# Lecture Notes: Building a Nanobody Interface, Variant by Variant

The target is a PepSY domain-containing protein from Rhizobiaceae.

Target sequence: MPATRILASGAMLAALASPALADEINMTPAITKTLTAAIRANDFECPVAKMAWTKEPTARGSIFKVRCGPDDGTGDVFVFAYRVTLTPSERLIVEEWE

Starting nanobody, numbered sequentially along the chain: QVQLVESGGGLVQTGGSLRLSCAASGRTGHPYIAGWFRQAPGKEREFVSSIRVSDGRTFYANSVKGRFTISRDNAKNTVYLQMNSLKAEDTAVYYCAAAQLYLKDPRFTEFYNYWGQGTQVTVSS

The two are predicted to dock like this:
């Protein structure tokens, strides 16, 4: 069975219209591996990072919204997301989104 | 979509100088680092130089250190590569690149998720 699908397809279309200047990033294998490893190292559920969007940076660093999904080669993502912050000291801080 | 457009390539004699520019166009994300790679015919794409956007820290490949200088004009969202004392081995297509997630080594191409189309630099004797 494929993994859980995102229910709100309009959310993906609305990402470009977000007042926070959110942009979907071009995921490379290295970015996928890095985000997946960081999220899992913080004891969060992430078989594989599938999608990420940049958000407005803050003094704490560059902020990414990340959705993980099953490691099944599909585009399916879970309904929850994570906040990953790349700090000026080049560390990744992972929190639940919200 | 982020698009990077290089300019400033061309033909130059050994010992000469050339300045490359890389301008971001369209709506852009917030790159953490921007820089330059190059690829000569039959060779792997290699790192040349990069600059961290937040604080201006610069990085150089050993082969260009002391001869090339990277800089950024934040107001114009443009990165420059000043190339001095050019040598035949500097002949390549030069690519502008940007990374939104940089953690360790700016030489790893896999973290650069936006690339320009390239500009030819040819150094002749």
């Amino acid at each position: 069975m494929p993994a859980t699908r995102i229910l709100a397809s309009g959310a993906m279309l609305a990402a470009l219209a977000s007042p926070a200047l959110a942009d979907e990033i071009n995921m490379t294998p290295a970015i996928t591996k890095t985000l997946t490893a960081a999220i899992r190292a913080n004891d969060f559920e992430c078989p594989v990072a599938k999608m990420a969007w940049t958000k407005e940076p803050t003094a704490r660093g560059s902020i990414f919204k990340v959705r993980c999904g099953p490691d099944d080669g599909t585009g399916d993502v879970f309904v929850f997301a994570y906040r990953v912050t790349l700090t000026p000291s080049e560390r990744l801080i992972v929190e639940e989104w919200e | 979509q982020v698009q990077l457009v290089e300019s400033g390539g061309g033909l130059v004699q050994t010992g000469g100088s050339l300045r490359l520019s890389c301008a971001a166009s369209g709506r852009t994300g917030h790159p953490y680092i921007a820089g330059w790679f190059r690829q000569a015919p039959g060779k792997e794409r290699e790192f040349v130089s990069s600059i961290r956007v937040s604080d201006g820290r610069t990085f150089y490949a050993n082969s260009v250190k002391g001869r090339f200088t990277i800089s950024r004009d934040n107001a114009k969202n443009t990165v420059y590569l000043q190339m001095n004392s050019l040598k035949a081995e500097d002949t390549a297509v030069y690519y502008c690149a940007a990374a939104q997630l940089y953690l360790k080594d700016p030489r790893f191409t896999e973290f650069y998720n936006y690339w320009g189309q390239g500009t030819q630099v040819t150094v002749s004797s």

Every structure and every outcome below is a computer model's opinion of the interface, not a laboratory measurement.

1. The first variant makes two replacements in the starting nanobody: H30W in CDR1 and Q100L in CDR3. The model has no trustworthy placement for the starting design, so we cannot say what H30 or Q100 touches. Predicted affinity falls, and the starting design remains the running best. The variant has no reliable placement either, so the contacts cannot explain the result. All we can note is that both replacements put a larger or greasier side chain on a loop, and that this brings no predicted gain.

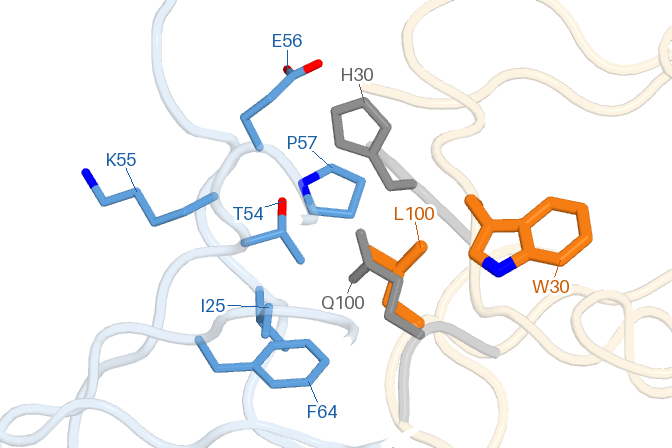
Close-up of H30W and Q100L, with the old side chains in gray, the new ones in orange and target residues including I25, T54, K55 and F64 in blue. Throughout, dashed lines are the polar contacts of just the one model drawn; only those that persist from model to model count as bonds in the text.

2. The next variant, also built on the starting design, carries H30S and P31I in CDR1 and L101F in CDR3. The old contacts are again unknown. This variant is superior by the score and becomes the running best. The model now settles on a placement. S30 rests against the target's D23 and T54, I31 lightly grazes the target's P57, and F101 reaches a largely greasy patch made of the target's I31, T34, L35, F64, L86 and L92. A large aromatic ring plausibly suits that patch, but the three replacements arrive together, so none can claim the credit.

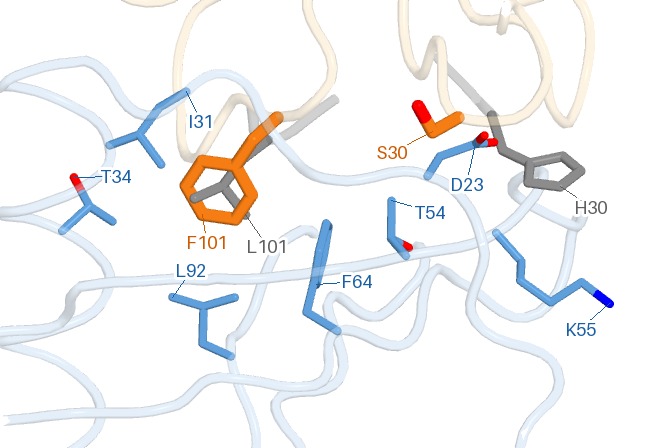
Close-up of H30S and L101F near target residues D23, T54, I31, T34, F64 and L92.

3. Now come I31M in CDR1 and V53F in CDR2. In the running best, the binder's I31 only grazes the target's P57, and V53 has no lasting contact with the target. The variant is predicted to diminish binding by a wide margin, so the running best stands. The model also loses its grip on the placement, leaving no new contacts to read. The old contacts are too slight to explain so large a drop.

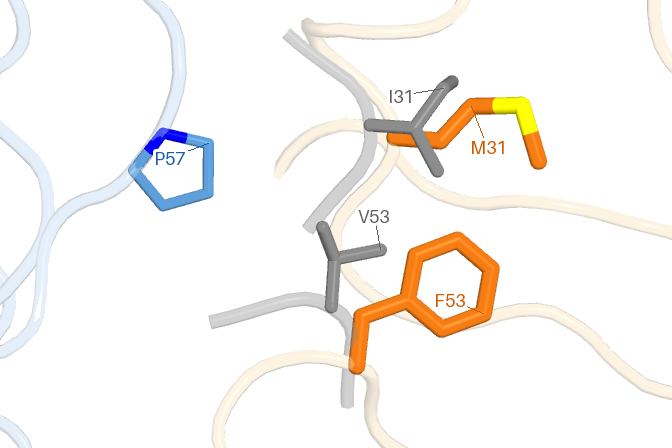
Close-up of I31M and V53F near target residue P57.

4. Two CDR3 replacements follow, K104G and P106R. K104 makes only light contact with the target's E90, and P106 has no lasting contact. Predicted affinity rises by a large step, and this variant becomes the running best. R106 now forms a salt bridge with E90, while G104 touches nothing steadily. Elsewhere, the binder's Y32 gains a hydrogen bond to E90, R27 settles against D23, and the backbone of E110 hydrogen-bonds to the target's T28. F101 lets go of L86, and E110 lets go of A30. The likely reason is charge: a positive arginine suits a negative glutamate. The share owed to K104G stays unknown.

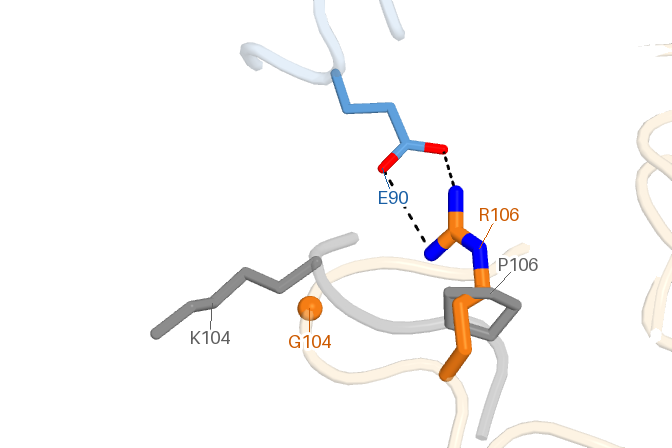
Close-up of K104G and P106R near target residue E90.

5. This variant pairs Y32D in CDR1 with R106Q in CDR3. Y32 lies against the target's P57 and L86 and hydrogen-bonds to E90; R106 holds its salt bridge with E90. The variant is far inferior by the score, and the running best is kept. D32 still touches P57 but loses both L86 and E90, Q106 has no steady partner, and the binder's S54 drops its contact with P57. A probable reason is that the pair removes an aromatic ring and a positive charge from the surroundings of E90, and adds a negative charge there.

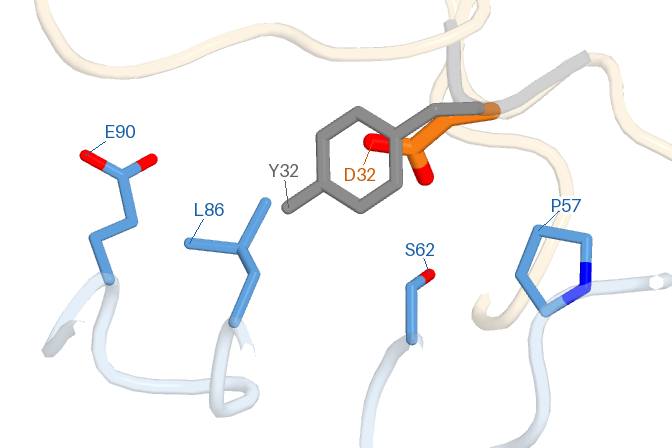
Close-up of Y32D near target residues P57, S62, L86 and E90.

6. Here the replacements are R106A and F108N, both in CDR3. R106 forms the salt bridge with the target's E90, whereas F108 has no steady contact with the target. Predicted affinity falls sharply, and the running best is unchanged. Neither A106 nor N108 finds a lasting partner. The binder's Y102 picks up a hydrogen bond and close contact with E90, but Y32 loses its hydrogen bond there, and L103 moves from E90 to T34. Alanine has no charge to offer E90, which probably matters, though F108N may contribute in a way the contacts do not show.

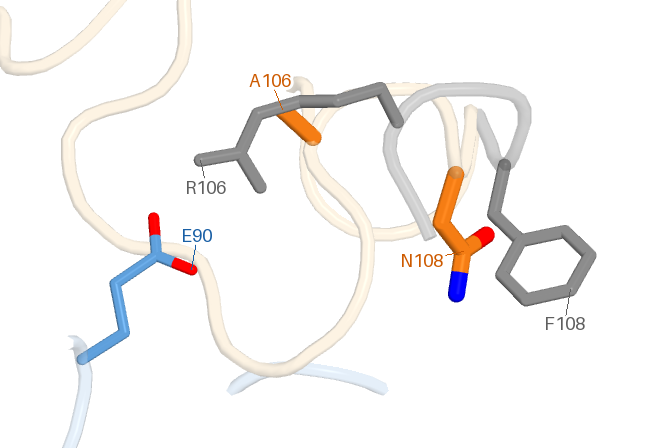
Close-up of R106A and F108N near target residue E90.

7. Two neighboring CDR3 positions change next: F101S and L103Y. F101 fills the patch formed by the target's I31, T34, L35, F64 and L92, and L103 touches E90 and L92. The variant is predicted to diminish binding greatly, so it is not carried forward. The model no longer offers a dependable placement, and new contacts cannot be described. Serine is small and polar, so it would be expected to fill a greasy patch poorly. The effect of L103Y cannot be separated from that.

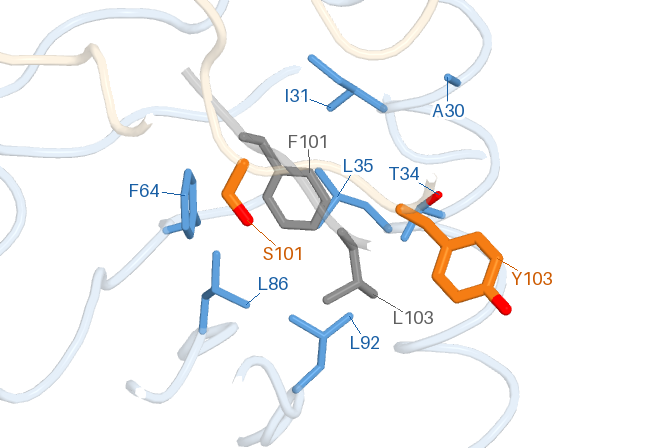
Close-up of F101S and L103Y, with the variant laid onto the earlier design's pose, near target residues A30, I31, T34, L35, F64, L86 and L92.

8. This variant combines S54I in CDR2 with N113Q in CDR3. S54 touches the target's P57. N113 is busier: its backbone and its side chain both hydrogen-bond to N26, the side chain reaching N26's backbone, and it also lies against that residue. The variant is superior by the score and becomes the running best. I54 now covers P57, T58 and P88, while Q113 keeps the side-chain hydrogen bond and touches both N26 and I31 of the target. E110 regains A30, although R27 loses its close contact with D23 and Y32 loses P57. The larger, greasier isoleucine plausibly suits the two prolines, but N113Q could share the credit.

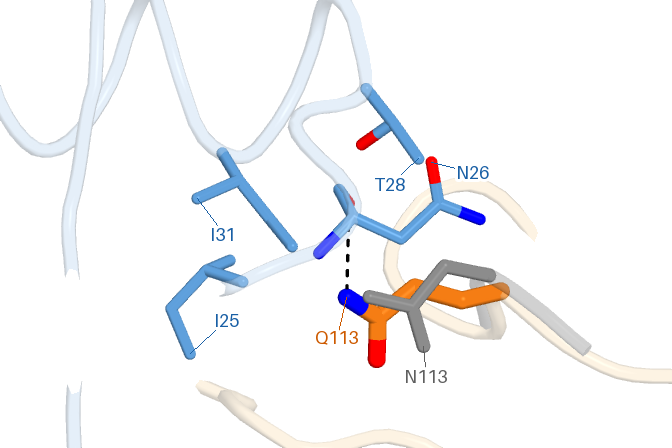
Close-up of N113Q near target residues I25, N26, T28 and I31.

9. Three replacements come together: R27Y and S30T in CDR1, and Y102F in CDR3. R27 makes slight contact with the target's A22 and D23. S30 hydrogen-bonds to D23 through both backbone and side chain, and Y102 brushes L86 and E90. Predicted affinity falls, and the running best stays in place. Y27 has no lasting contact, T30 shifts to T54 and K55, and F102 keeps only a light touch on L86. Q100 also loses its hydrogen bond to the backbone of E24, and Q113 its contact with N26. Losing polar links to D23 may be part of the cause.

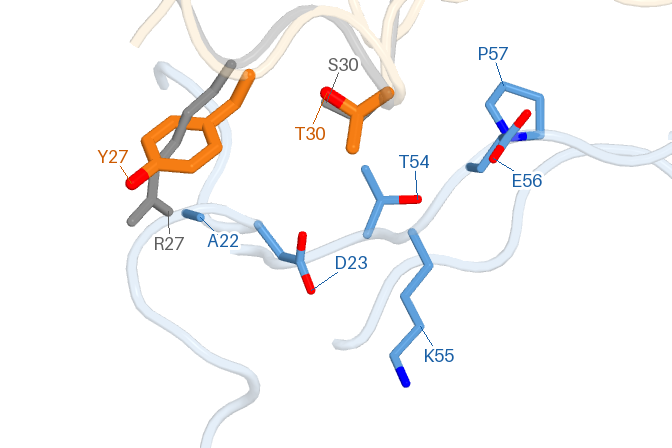
Close-up of R27Y and S30T near target residues A22, D23, T54, K55, E56 and P57.

10. The next pair is F111I and Y114R, both in CDR3. F111 lies against the target's A30, I31 and T34, and Y114 lightly meets N26. By the score this variant is far inferior, and the running best survives. Neither I111 nor R114 keeps a steady contact. L103 swings away from E90 and L92 toward A30 and I31, Y102 moves onto E90, and E110 loses A30. Isoleucine is greasy too, so the likelier loss is the size and flatness of the aromatic ring, with Y114R as a possible accomplice.

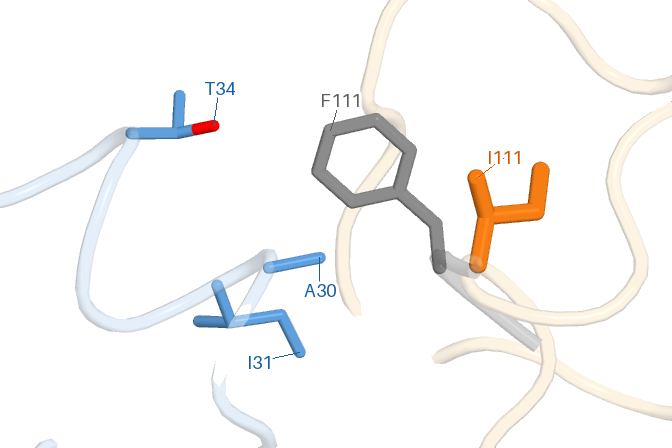
Close-up of F111I near target residues A30, I31 and T34.

11. Three loops are altered at once, by G29S in CDR1, I54S in CDR2 and F111L in CDR3. G29 makes light contact with the target's D23, E56 and P57; I54 covers P57, T58 and P88; F111 touches A30, I31 and T34. The variant is predicted to diminish binding, so the running best holds. S29 behaves as glycine did, S54 keeps only P57, and L111 merely skims A30. R27 does gain D23, and Y114 gains N26, but E110 loses A30 and Q113 loses N26. Reduced greasy coverage at positions 54 and 111 is a reasonable explanation, though the two cannot be separated.

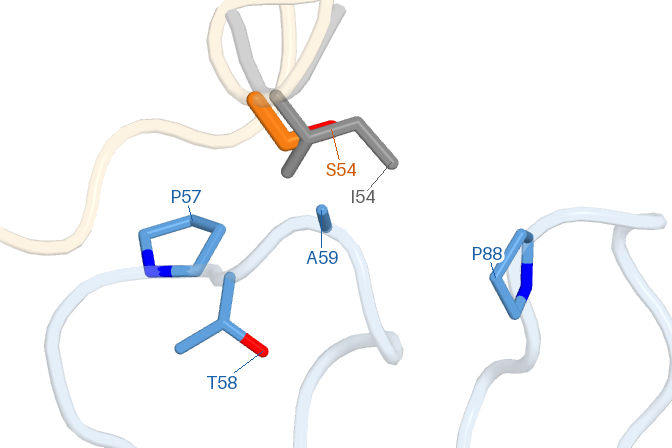
Close-up of I54S near target residues P57, T58, A59 and P88.

12. Tyrosine enters twice, as R52Y in CDR2 and F111Y in CDR3. R52 forms a salt bridge with the target's E90 and a hydrogen bond to the backbone of P88; F111 lies against A30, I31 and T34. Predicted affinity falls steeply, and the running best does not change. Y52 keeps a hydrogen bond to E90 but no salt bridge. Y111 still covers A30 and I31 and now hydrogen-bonds to T34. Y32 gains P57 yet loses its hydrogen bond to E90. Since Y111 keeps most of its contacts, the missing positive charge at position 52 is the more visible loss, though not a proven cause.

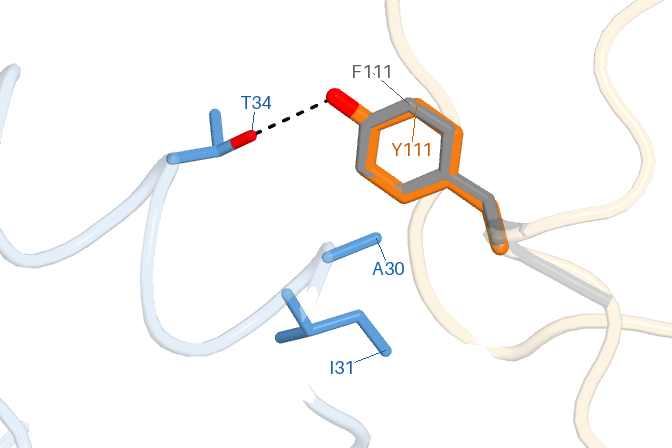
Close-up of F111Y near target residues A30, I31 and T34.

13. This variant carries Y32R in CDR1, R52Q in CDR2 and L103Y in CDR3. Y32 touches the target's L86 and hydrogen-bonds to E90, R52 links to E90 and the backbone of P88, and L103 rests on E90 and L92. The variant is far inferior by the score, leaving the running best as it was. R32 turns to the backbone of K55, Q52 only skims E90, and Y103 spreads over T34, L86 and L92. The binder's own R57 now forms a salt bridge with E90, so one charge pairing replaces another. Even so, the arrangement around E90 is disrupted, which may explain the drop.

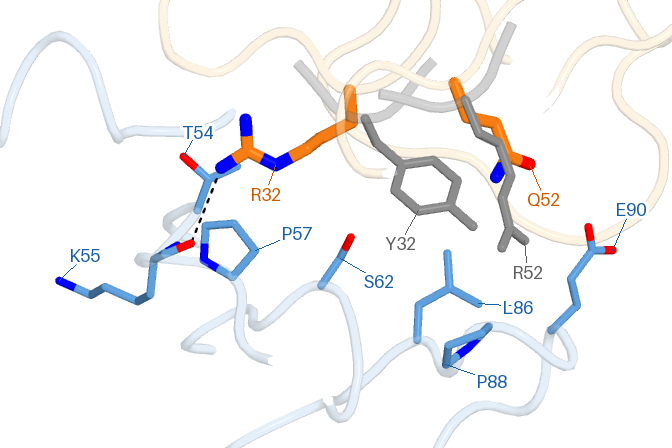
Close-up of Y32R and R52Q near target residues K55, L86, P88 and E90.

14. Two more CDR3 replacements are R106M and Y114F. R106 holds the salt bridge with the target's E90, and Y114 lightly touches N26. This variant is predicted to diminish binding, and the running best remains. M106 has no lasting contact, while F114 sits more firmly against N26. Y32 also loses its hydrogen bond to E90. Methionine is long but uncharged, so it probably cannot stand in for arginine opposite a glutamate.

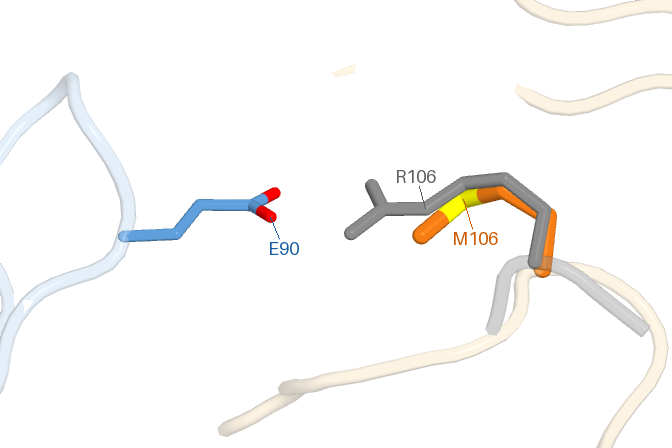
Close-up of R106M near target residue E90.

15. I54V in CDR2 is paired with F101S in CDR3. I54 covers the target's P57, T58 and P88; F101 fills the patch of I31, T34, L35, F64 and L92. Predicted affinity drops by a large margin, and the running best is retained. The model again fails to commit to a placement, so the new contacts are unreadable. Valine is only slightly smaller than isoleucine, so the loss of the aromatic ring at 101 looks the likelier culprit, though this pair does not prove it.

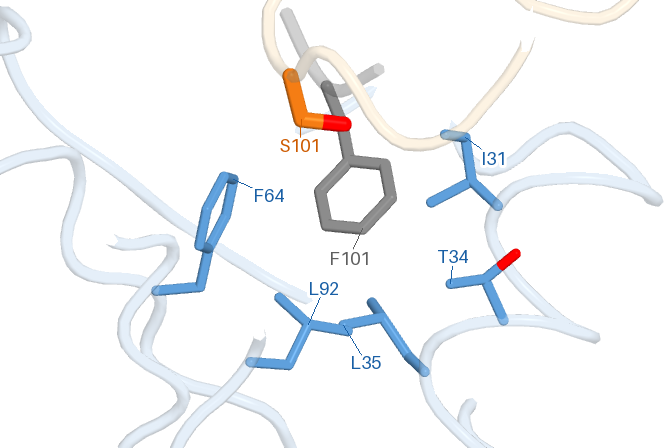
Close-up of F101S near target residues I31, T34, L35, F64 and L92.

16. Next come Q100V and R106P in CDR3. Q100's side chain hydrogen-bonds to the backbones of the target's E24 and N26 and lies against I25, while R106 pairs with E90. The variant is predicted to weaken binding greatly and is set aside. V100 keeps I25 and adds T54, but it cannot form those side-chain hydrogen bonds, and P106 has no steady contact. S30 loses all its links to D23, though R27 gains contact there. Lost polar and charged partners offer a plausible reason.

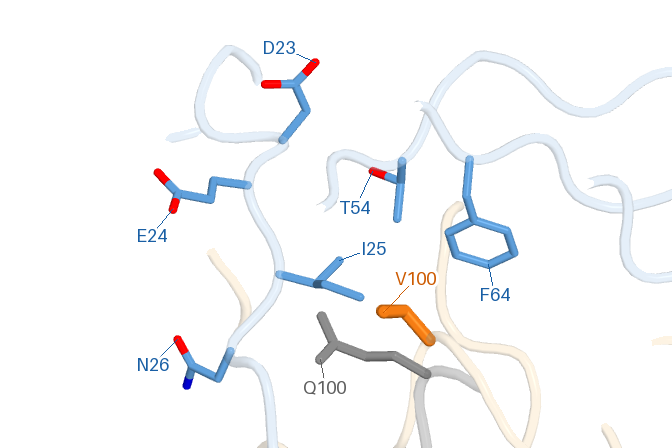
Close-up of Q100V near target residues D23, E24, I25, N26, T54 and F64.

17. Three mild-looking replacements are S30T in CDR1 with Y102H and R106K in CDR3. S30 hydrogen-bonds to the target's D23, Y102 brushes L86 and E90, and R106 forms a salt bridge with E90. The variant is inferior by the score, and the running best stays. K106 preserves the salt bridge and H102 the light touches. T30 contacts D23, T54 and K55 but drops the hydrogen bonds, Q100 loses its bond to E24's backbone, and E110 loses A30. Charge at 106 is therefore not the whole story; lost hydrogen bonds may contribute.

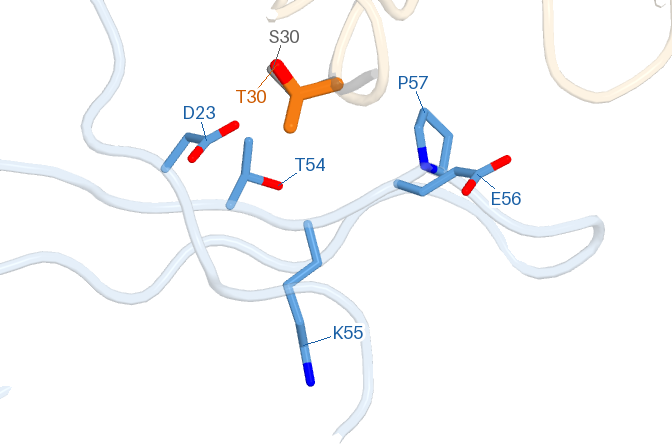
Close-up of S30T near target residues D23, T54, K55, E56 and P57.

18. S30E in CDR1 is combined with F111P in CDR3. S30 hydrogen-bonds to the target's D23, and F111 covers A30, I31 and T34. Predicted affinity falls, so the running best is kept. E30 touches D23 and T54 without the hydrogen bonds, and P111 only grazes A30. Y32 gains S62 and L103 gains T34, whereas I54 loses T58, E110 loses A30 and Q113 loses N26. Placing a negative glutamate beside a negative aspartate is probably unfavorable, and proline lacks the ring that phenylalanine supplies.

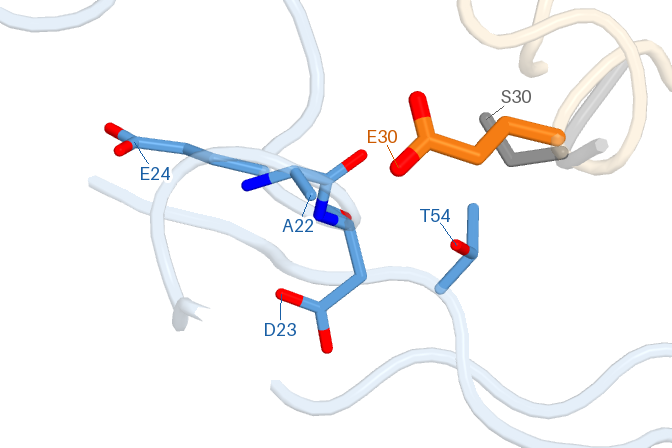
Close-up of S30E, with the old binder laid onto the new pose, near target residues A22, D23, E24 and T54.

19. This variant joins R52M in CDR2 to F101Y in CDR3. R52 pairs with the target's E90 and hydrogen-bonds to the backbone of P88; F101 occupies the patch of I31, T34, L35, F64 and L92. By the score the variant is far inferior, and the running best is untouched. No dependable placement is left to inspect. Methionine removes a positive charge, and tyrosine brings a polar hydroxyl toward a mostly greasy patch; either could be responsible.

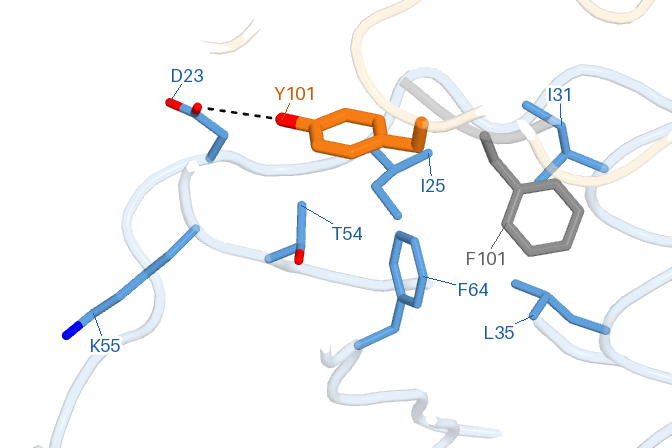
Close-up of F101Y near target residues I25, I31, L35, T54, K55 and F64.

The overall best is therefore the variant from paragraph 8, which combines H30S, P31I, S54I, L101F, K104G, P106R and N113Q. It is predicted to be far superior to the starting design, with a confidently modelled interface.

Best design: QVQLVESGGGLVQTGGSLRLSCAASGRTGSIYIAGWFRQAPGKEREFVSSIRVIDGRTFYANSVKGRFTISRDNAKNTVYLQMNSLKAEDTAVYYCAAAQFYLGDRRFTEFYQYWGQGTQVTVSS

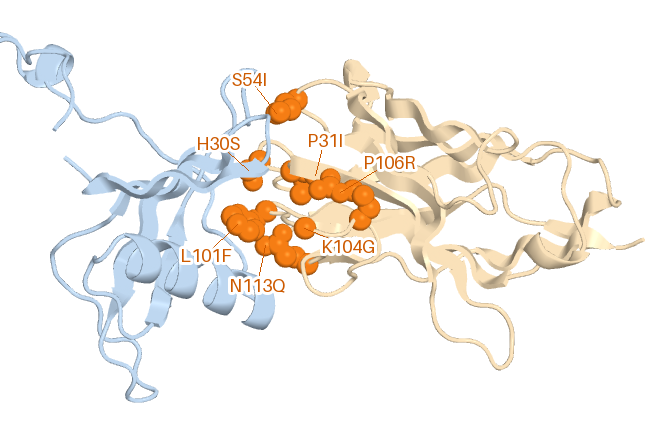
The whole complex of the best design, with the target in pale blue, the binder in pale orange and the side chains that differ from the start as orange spheres.

What does this target want from a binder? The predictions favor a greasy anchor ringed by charged and polar contacts. Because every variant combined replacements, each lesson below is a tendency, not an isolated effect.

The anchor is F101, set among the target's I31, T34, L35, F64 and L92. The predictions favor phenylalanine here: serine and even tyrosine accompany large losses. F111 extends the greasy contact over A30, I31 and T34, and variants with isoleucine, leucine, tyrosine or proline there all score worse. L103 supports the same side, and both variants with tyrosine there fare much worse.

The target's E90 calls for positive charge, supplied by R52 and R106, with Y32 adding a hydrogen bond. Uncharged side chains at 52 or 106 always accompany a loss. Lysine at 106 keeps the salt bridge, but its variant still falls short.

At the edges, I54 gives greasy cover to P57, T58 and P88. A small S30 hydrogen-bonds to D23, a link that threonine and glutamate do not keep. Q100 and Q113 reach backbone in the stretch from E24 to N26, where side chains able to hydrogen-bond are useful.

What should be avoided? The predictions disfavor small or polar side chains in the greasy patch, loss of positive charge near E90, and added negative charge beside D23 or E90. Whether the best design really binds remains unknown until someone tests it.